# Tuning a minibinder against a Sphingomonas alpha-L-fucosidase

The binder covers a patch of strands and loops on alpha-L-fucosidase 2 from Sphingomonas. Valines, isoleucines and a proline form a nonpolar surface there, with arginines and an aspartate nearby. The binder is a helical miniprotein of 92 residues. All structures and outcomes here are computed predictions, untested by experiment.

Target sequence: MFDSHPSFQIDGNFGGTAGITEMLVLNRGELVDLLPALPAAWPNGSITGVRLRGGAEIDMIWRDGKLYSLQLRSVVGGSWILRHQQKEWRVTLSPISIYRF

Starting binder: NSESRAFVERYRGHADEIIAAIKKIKPKSPAQRQAKNIALLAAEAIKAGDADLFVSEIESGISRIDSKKDRDEAWDFIDDNFRGILREILRQ

This is the structural model for those sequences.
Amino acid sequence: MFDSHPSFQIDGNFGGTAGITEMLVLNRGELVDLLPALPAAWPNGSITGVRLRGGAEIDMIWRDGKLYSLQLRSVVGGSWILRHQQKEWRVTLSPISIYRF
Amino acid sequence: NSESRAFVERYRGHADEIIAAIKKIKPKSPAQRQAKNIALLAAEAIKAGDADLFVSEIESGISRIDSKKDRDEAWDFIDDNFRGILREILRQ
Repeated sequence: MFDSHPSFQIDGNFGGTAGITEMLVLNRGELVDLLPALPAAWPNGSITGVRLRGGAEIDMIWRDGKLYSLQLRSVVGGSWILRHQQKEWRVTLSPISIYRF
Repeated sequence: NSESRAFVERYRGHADEIIAAIKKIKPKSPAQRQAKNIALLAAEAIKAGDADLFVSEIESGISRIDSKKDRDEAWDFIDDNFRGILREILRQ
């Protein structure tokens, strides 16, 4: 209560952060794992500008170790399977579209 | 990508109408003005039938916007206005 915990914030398109990025967003093929290895030291935070295979980009916010919000933007369109904890869902976007969680 | 090629081909015959509609939008900020210019360039790529150019104009146009706040505003403009024009054209 004395001090608020600092949020962890990272720019996912910064070239020196690839290993940290994969702890937060791991994309293989059409599967996108969200927070697959979130450290307990970072219970709150955000990542922006994470590029995916298929030409999409993700911004994501987490709170208390869990997904809070997500924006997936695609110029080319495509389809992805998002996975968080034990839930999967498919997102399909036409070109120049935004998905918001 | 086959989705962007199909998209461009679907709208190619409507490109002049799309361009005219975009030109009528009055941007309410510098970020919206940048987004309008991006949309006009993307619509010219649709006119040319060039899906690679369509993609590159939007991606590079957004990336040249310096602040994330302005990039987000530009995306909102594209989502609300540019996509709105495209949906209206197909409704007919």

Each variant is made from, and compared with, the best design so far. Mutations always refer to the binder.

## Helix 1 and the target's loops

The first variant, S4V, replaces a serine that only grazes the target's Val76 and Pro95. If the binder takes on S4V, its predicted engagement with the target is enhanced. Val4 packs against both residues, probably because a branched hydrocarbon suits them better than a small hydroxyl. Elsewhere, binder Lys68 is no longer close to the like-charged target Arg73. S4V is carried forward.

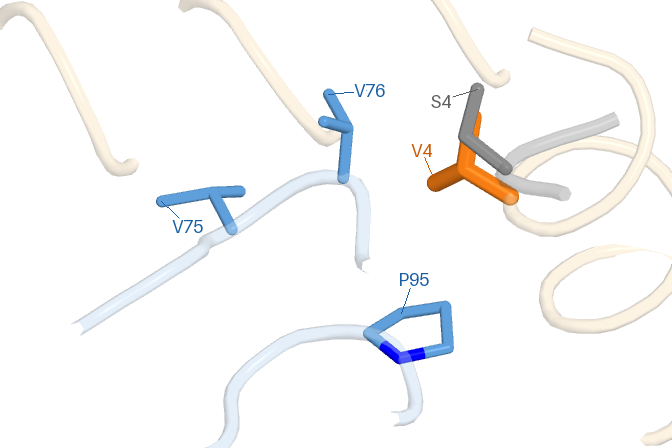
S4V beside target Val75, Val76 and Pro95, with the old side chain gray, the new one orange and target residues blue. These views use one predicted model apiece and draw its polar contacts as dashes; only those that persist from model to model count as bonds in the text.

Next comes E3I/E9A/D79S. Binder Glu3 brushes the target around Gly77 and Pro95, Glu9 has no steady contact, and Asp79 rests on target Ile98 and forms a salt bridge with Arg100. Bearing these substitutions, the binder is predicted to bind more strongly. Ile3 packs against target Gly77 and Pro95, while Ser79 keeps Ile98 and trades the salt bridge for a hydrogen bond to the Ile96 backbone. Binder Trp75 gains target Ser74, although binder Arg83 lets go of Ile96 and Ser97. The new contacts may outweigh the losses, but no single mutation can be credited. All three are kept.

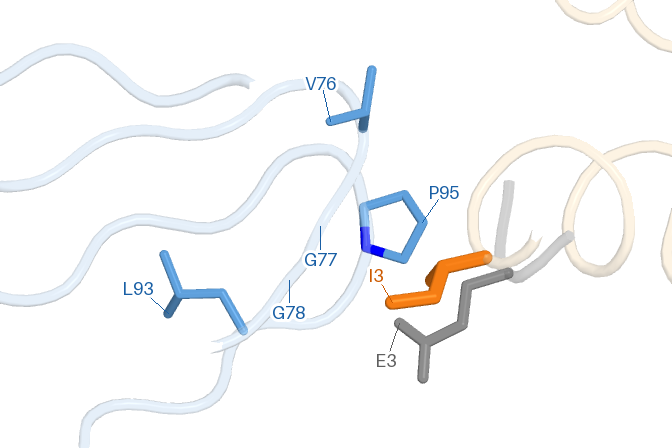
E3I with target Val76, Gly77, Gly78, Leu93 and Pro95.

I3F puts an aromatic ring where isoleucine meets target Gly77 and Pro95. Swap it in and the design ends up a much weaker binder in the prediction. Phe3 keeps both partners and also reaches target Ser94, so the contacts do not explain the drop.

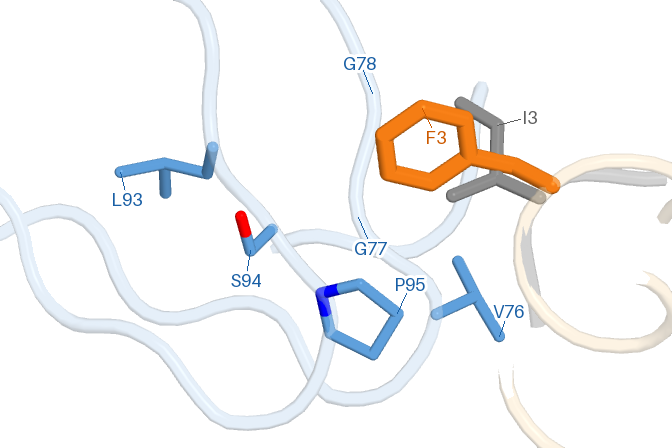
I3F near target Gly77, Ser94 and Pro95.

## The charged rim and the supporting helices

In N1F/F54I/K68H, the original Asn1 lies against target Val76 and Phe54 against target Ile96, while Lys68 touches target Thr48 and pairs with Asp59. With these mutations, engagement will likely be severely impaired. No reliable bound arrangement emerges. Losing the lysine's charge or the phenylalanine's bulk could matter, but the effects cannot be separated.

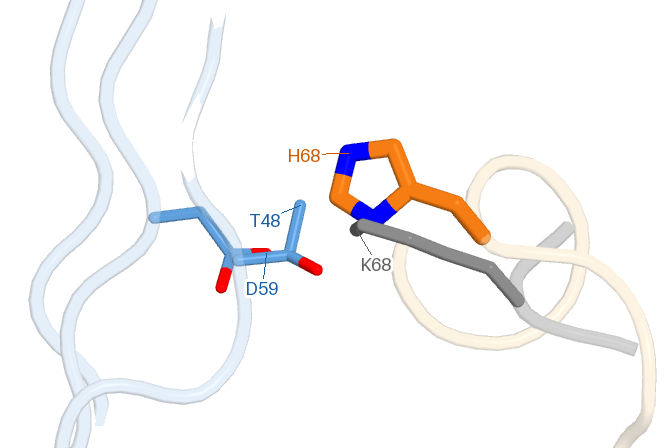
K68H with target Thr48 and Asp59.

N37G changes a helix 3 asparagine that has no lasting contact with the target. Bearing it, the binder is expected to bind less strongly. Gly37 makes no contact either, so the cause may be indirect: glycine's flexibility tends to destabilize helices.

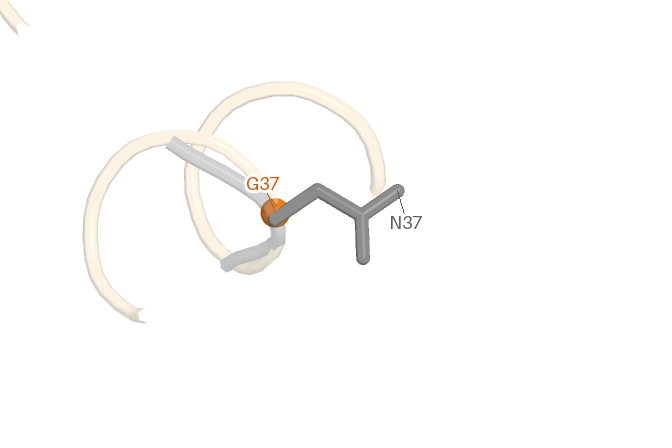
N37G, with no target residue close enough to draw.

E59Q removes the charge from a helix 4 glutamate that leans on target Val75 and, in this comparison, forms a salt bridge with target Arg51. Swap it in and the modelled binding weakens. Gln59 keeps the packing but loses the bridge. That is a plausible cause, though the bridge does not appear in every model containing Glu59.

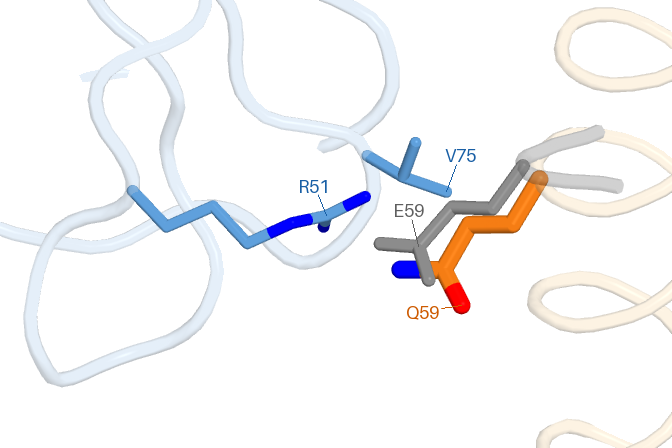
E59Q with target Arg51 and Val75.

D76N/F82M/R83I alters helix 5, where Asp76 pairs with target Arg100, Phe82 covers target Ile96, and Arg83 hydrogen-bonds to the backbone of target Pro95. If the binder takes on all three, its engagement will likely suffer greatly. The prediction cannot place it with confidence. The removal of a charge or an aromatic ring may contribute, but neither is tested alone.

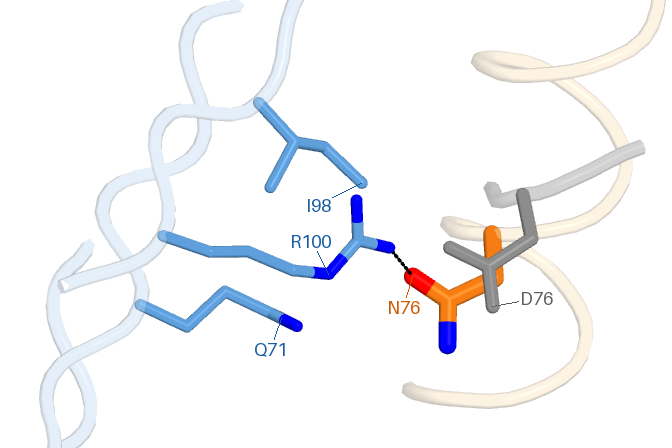
D76N with target Gln71, Ile98 and Arg100.

N37G/S63A changes an asparagine and a serine that both lack steady target contacts. Bearing this pair, the binder is computed to bind less strongly. Neither new residue engages the target. The result echoes N37G alone and again fits a cost of placing glycine in a helix.

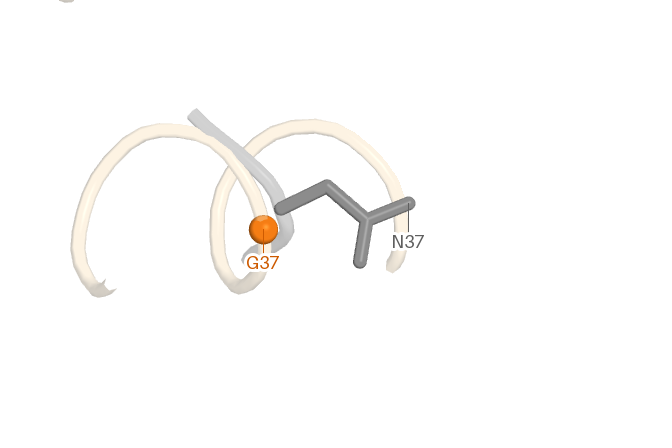
N37G in the N37G/S63A variant, with no target residue near enough to show.

## Helix 5 and the target's strands

D72S/F82W replaces an aspartate close to the like-charged target Asp59 and enlarges the ring that sits on target Ile96. Swap in both and the design ends up a far weaker predicted binder. Ser72 has no steady contact and Trp82 still meets Ile96, but binder Lys68 loses its salt bridge and binder Ser79 its hydrogen bond to the target backbone. The larger ring may shift the helix, outweighing any relief from repulsion, though D72S could also be responsible.

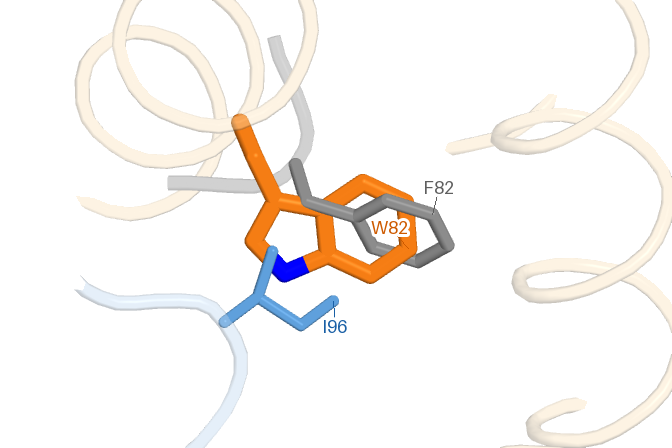
F82W with target Ile96.

In A39M/R83D, Ala39 of helix 3 has no steady target contact, and Arg83 donates a hydrogen bond to the backbone of target Pro95. If the binder takes on this pair, its engagement will likely be enhanced. Neither Met39 nor Asp83 holds a target contact, so the contacts leave the gain unexplained. Better internal packing or a more suitable overall charge is possible. Both mutations are carried forward.

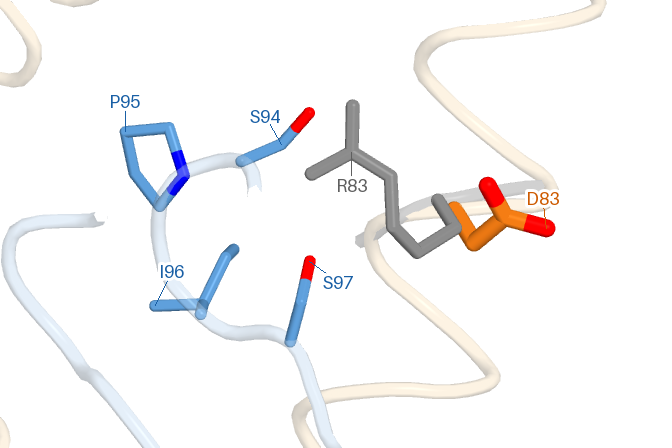
R83D with target Ser94, Pro95, Ile96 and Ser97.

## Around the target's paired valines

I3W/V4L/D76E enlarges Ile3, which touches target Gly77 and Pro95; Val4, which touches target Val76 and Pro95; and Asp76, the partner of target Arg100. Bearing these substitutions, the binder is predicted to bind far less strongly. It settles into no dependable position. Crowding at the loops is one possible reason, and the longer acid might also misalign the salt bridge.

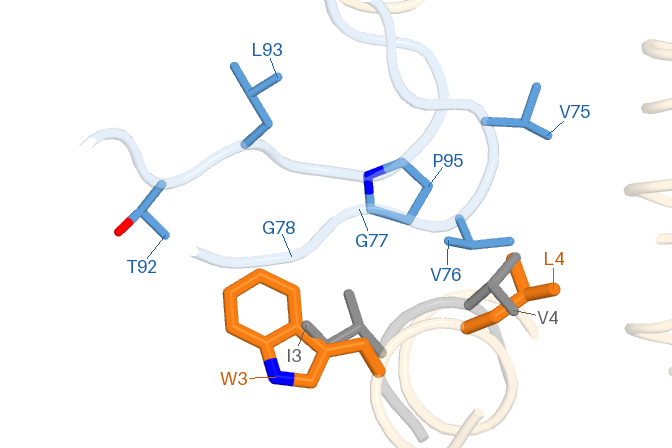
I3W and V4L near target Val76, Gly77 and Pro95.

V4D/V55E/E59K changes Val4, which lies on target Val76 and Pro95; Val55, which spans target Val75 and Val76; and Glu59, which rests on Val75. Swap these in and the expected binding is much weaker. Glu55 and Lys59 keep their neighbours, but Asp4 loses Pro95, and binder Asn1 loses a hydrogen bond to the backbone of target Gly77. Carboxylates pressed against valines probably give up water without gaining a polar partner.

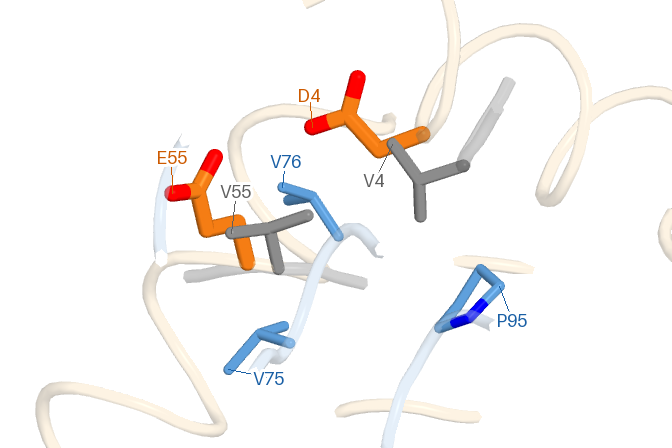
V55E and V4D with target Val75, Val76 and Pro95.

V4I adds one carbon to the side chain facing target Val76 and Pro95. If the binder takes on V4I, its engagement will likely be about the same. Ile4 keeps both contacts. Binder Phe7 and Phe54 pick up target Ile96 and Val75 respectively, while binder Asn1 and Ile3 lose their contacts with Gly77. These shifts may cancel out, and the best design so far keeps Val4.

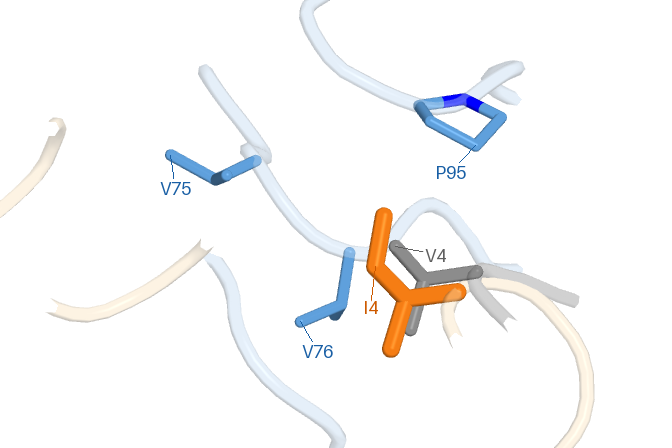
V4I with target Val75, Val76 and Pro95.

## The nonpolar centre and its flanks

W75L shrinks a helix 5 tryptophan that stretches across target Arg73, Ser74, Val75, Ile96 and Ile98. Bearing this substitution, the binder is modelled as binding far less strongly. No trustworthy complex results. Leucine is nonpolar too, but is probably too small to span both strands as the indole ring does.

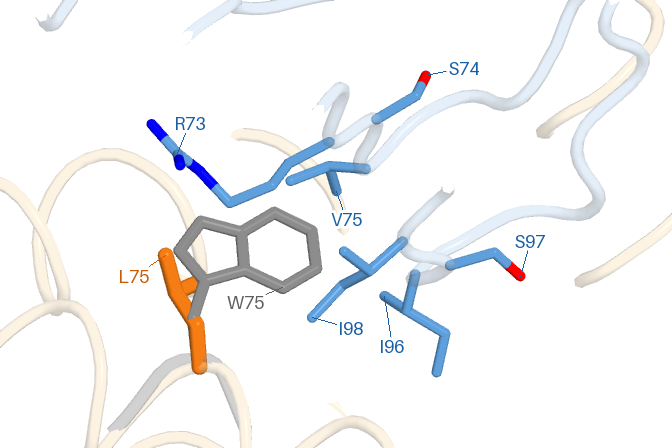
W75L laid onto the earlier design's pose, with target Arg73, Val75, Ile96 and Ile98.

W75H puts a different aromatic ring in place of the same tryptophan. Swap it in and the design ends up a far weaker binder by prediction. Its placement is again uncertain. Histidine is smaller and more polar, and together the two variants suggest that this site needs a broad, largely nonpolar face.

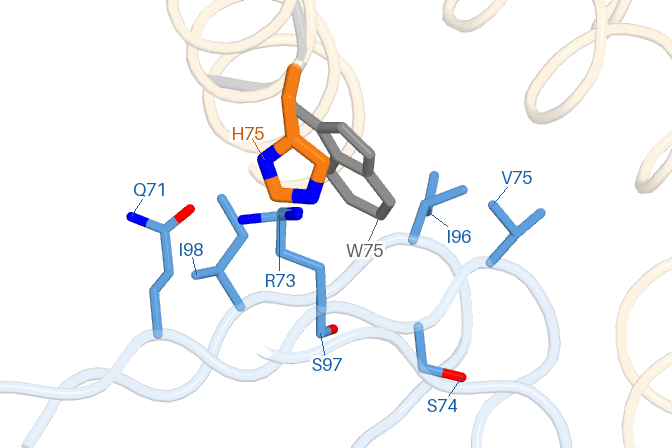
W75H laid onto the earlier design's pose, with target Gln71, Arg73, Val75, Ile96 and Ile98.

In I3L/I58L/D72N, Ile3 starts against target Gly77 and Pro95, Ile58 against target Val75, and Asp72 near target Asp59. If the binder takes on these mutations, its engagement will likely be sharply impaired. Leu3 loses Pro95, Leu58 keeps Val75, and Asn72 only skims the surface. Binder Lys68 loses its salt bridge, as it does in the other variant that replaces Asp72. Altered branching or a disturbed charged rim could be responsible.

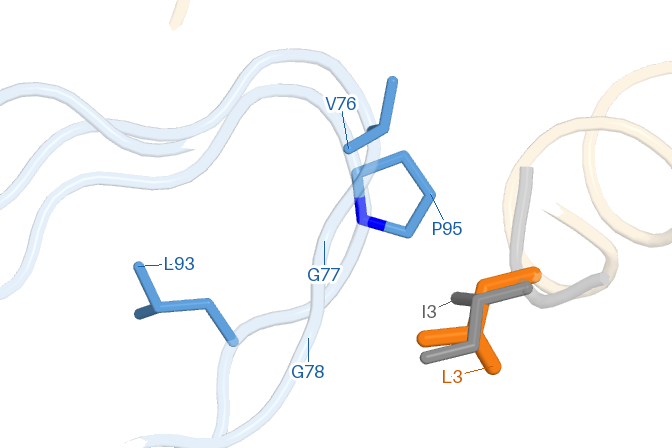
I3L with target Val76, Gly77, Gly78, Leu93 and Pro95.

## The whole interface

The best design overall carries E3I/S4V/E9A/A39M/D79S/R83D. It is predicted to bind far better than the starting design, and its interface is modelled with confidence.

Final binder: NSIVRAFVARYRGHADEIIAAIKKIKPKSPAQRQAKNIMLLAAEAIKAGDADLFVSEIESGISRIDSKKDRDEAWDFISDNFDGILREILRQ

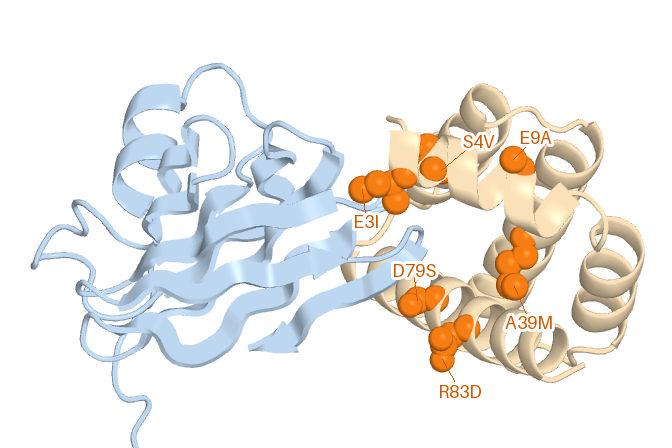
The final complex, with the target pale blue, the binder pale orange and side chains that differ from the start as orange spheres.

The predictions favor a nonpolar centre built on binder Trp75, which neither leucine nor histidine can replace. Around it, binder Phe54 and Phe82 cover target Ile96, and binder Val55 and Ile58 cover target Val75, although these positions are only varied in combinations. Against the target's Val76, Gly77 and Pro95, compact beta-branched side chains fare best: isoleucine at binder position 3, and valine or isoleucine at position 4.

At the rim, the favored designs keep binder Lys68 paired with target Asp59 and binder Asp76 with target Arg100. They also retain binder Glu59 and Asp72, and the hydrogen bond from Ser79 to the target backbone. The predictions argue against aromatic bulk at position 3, acids at positions 4 and 55, a smaller side chain at position 75, and glycine at position 37, even though that residue makes no steady contact with the target.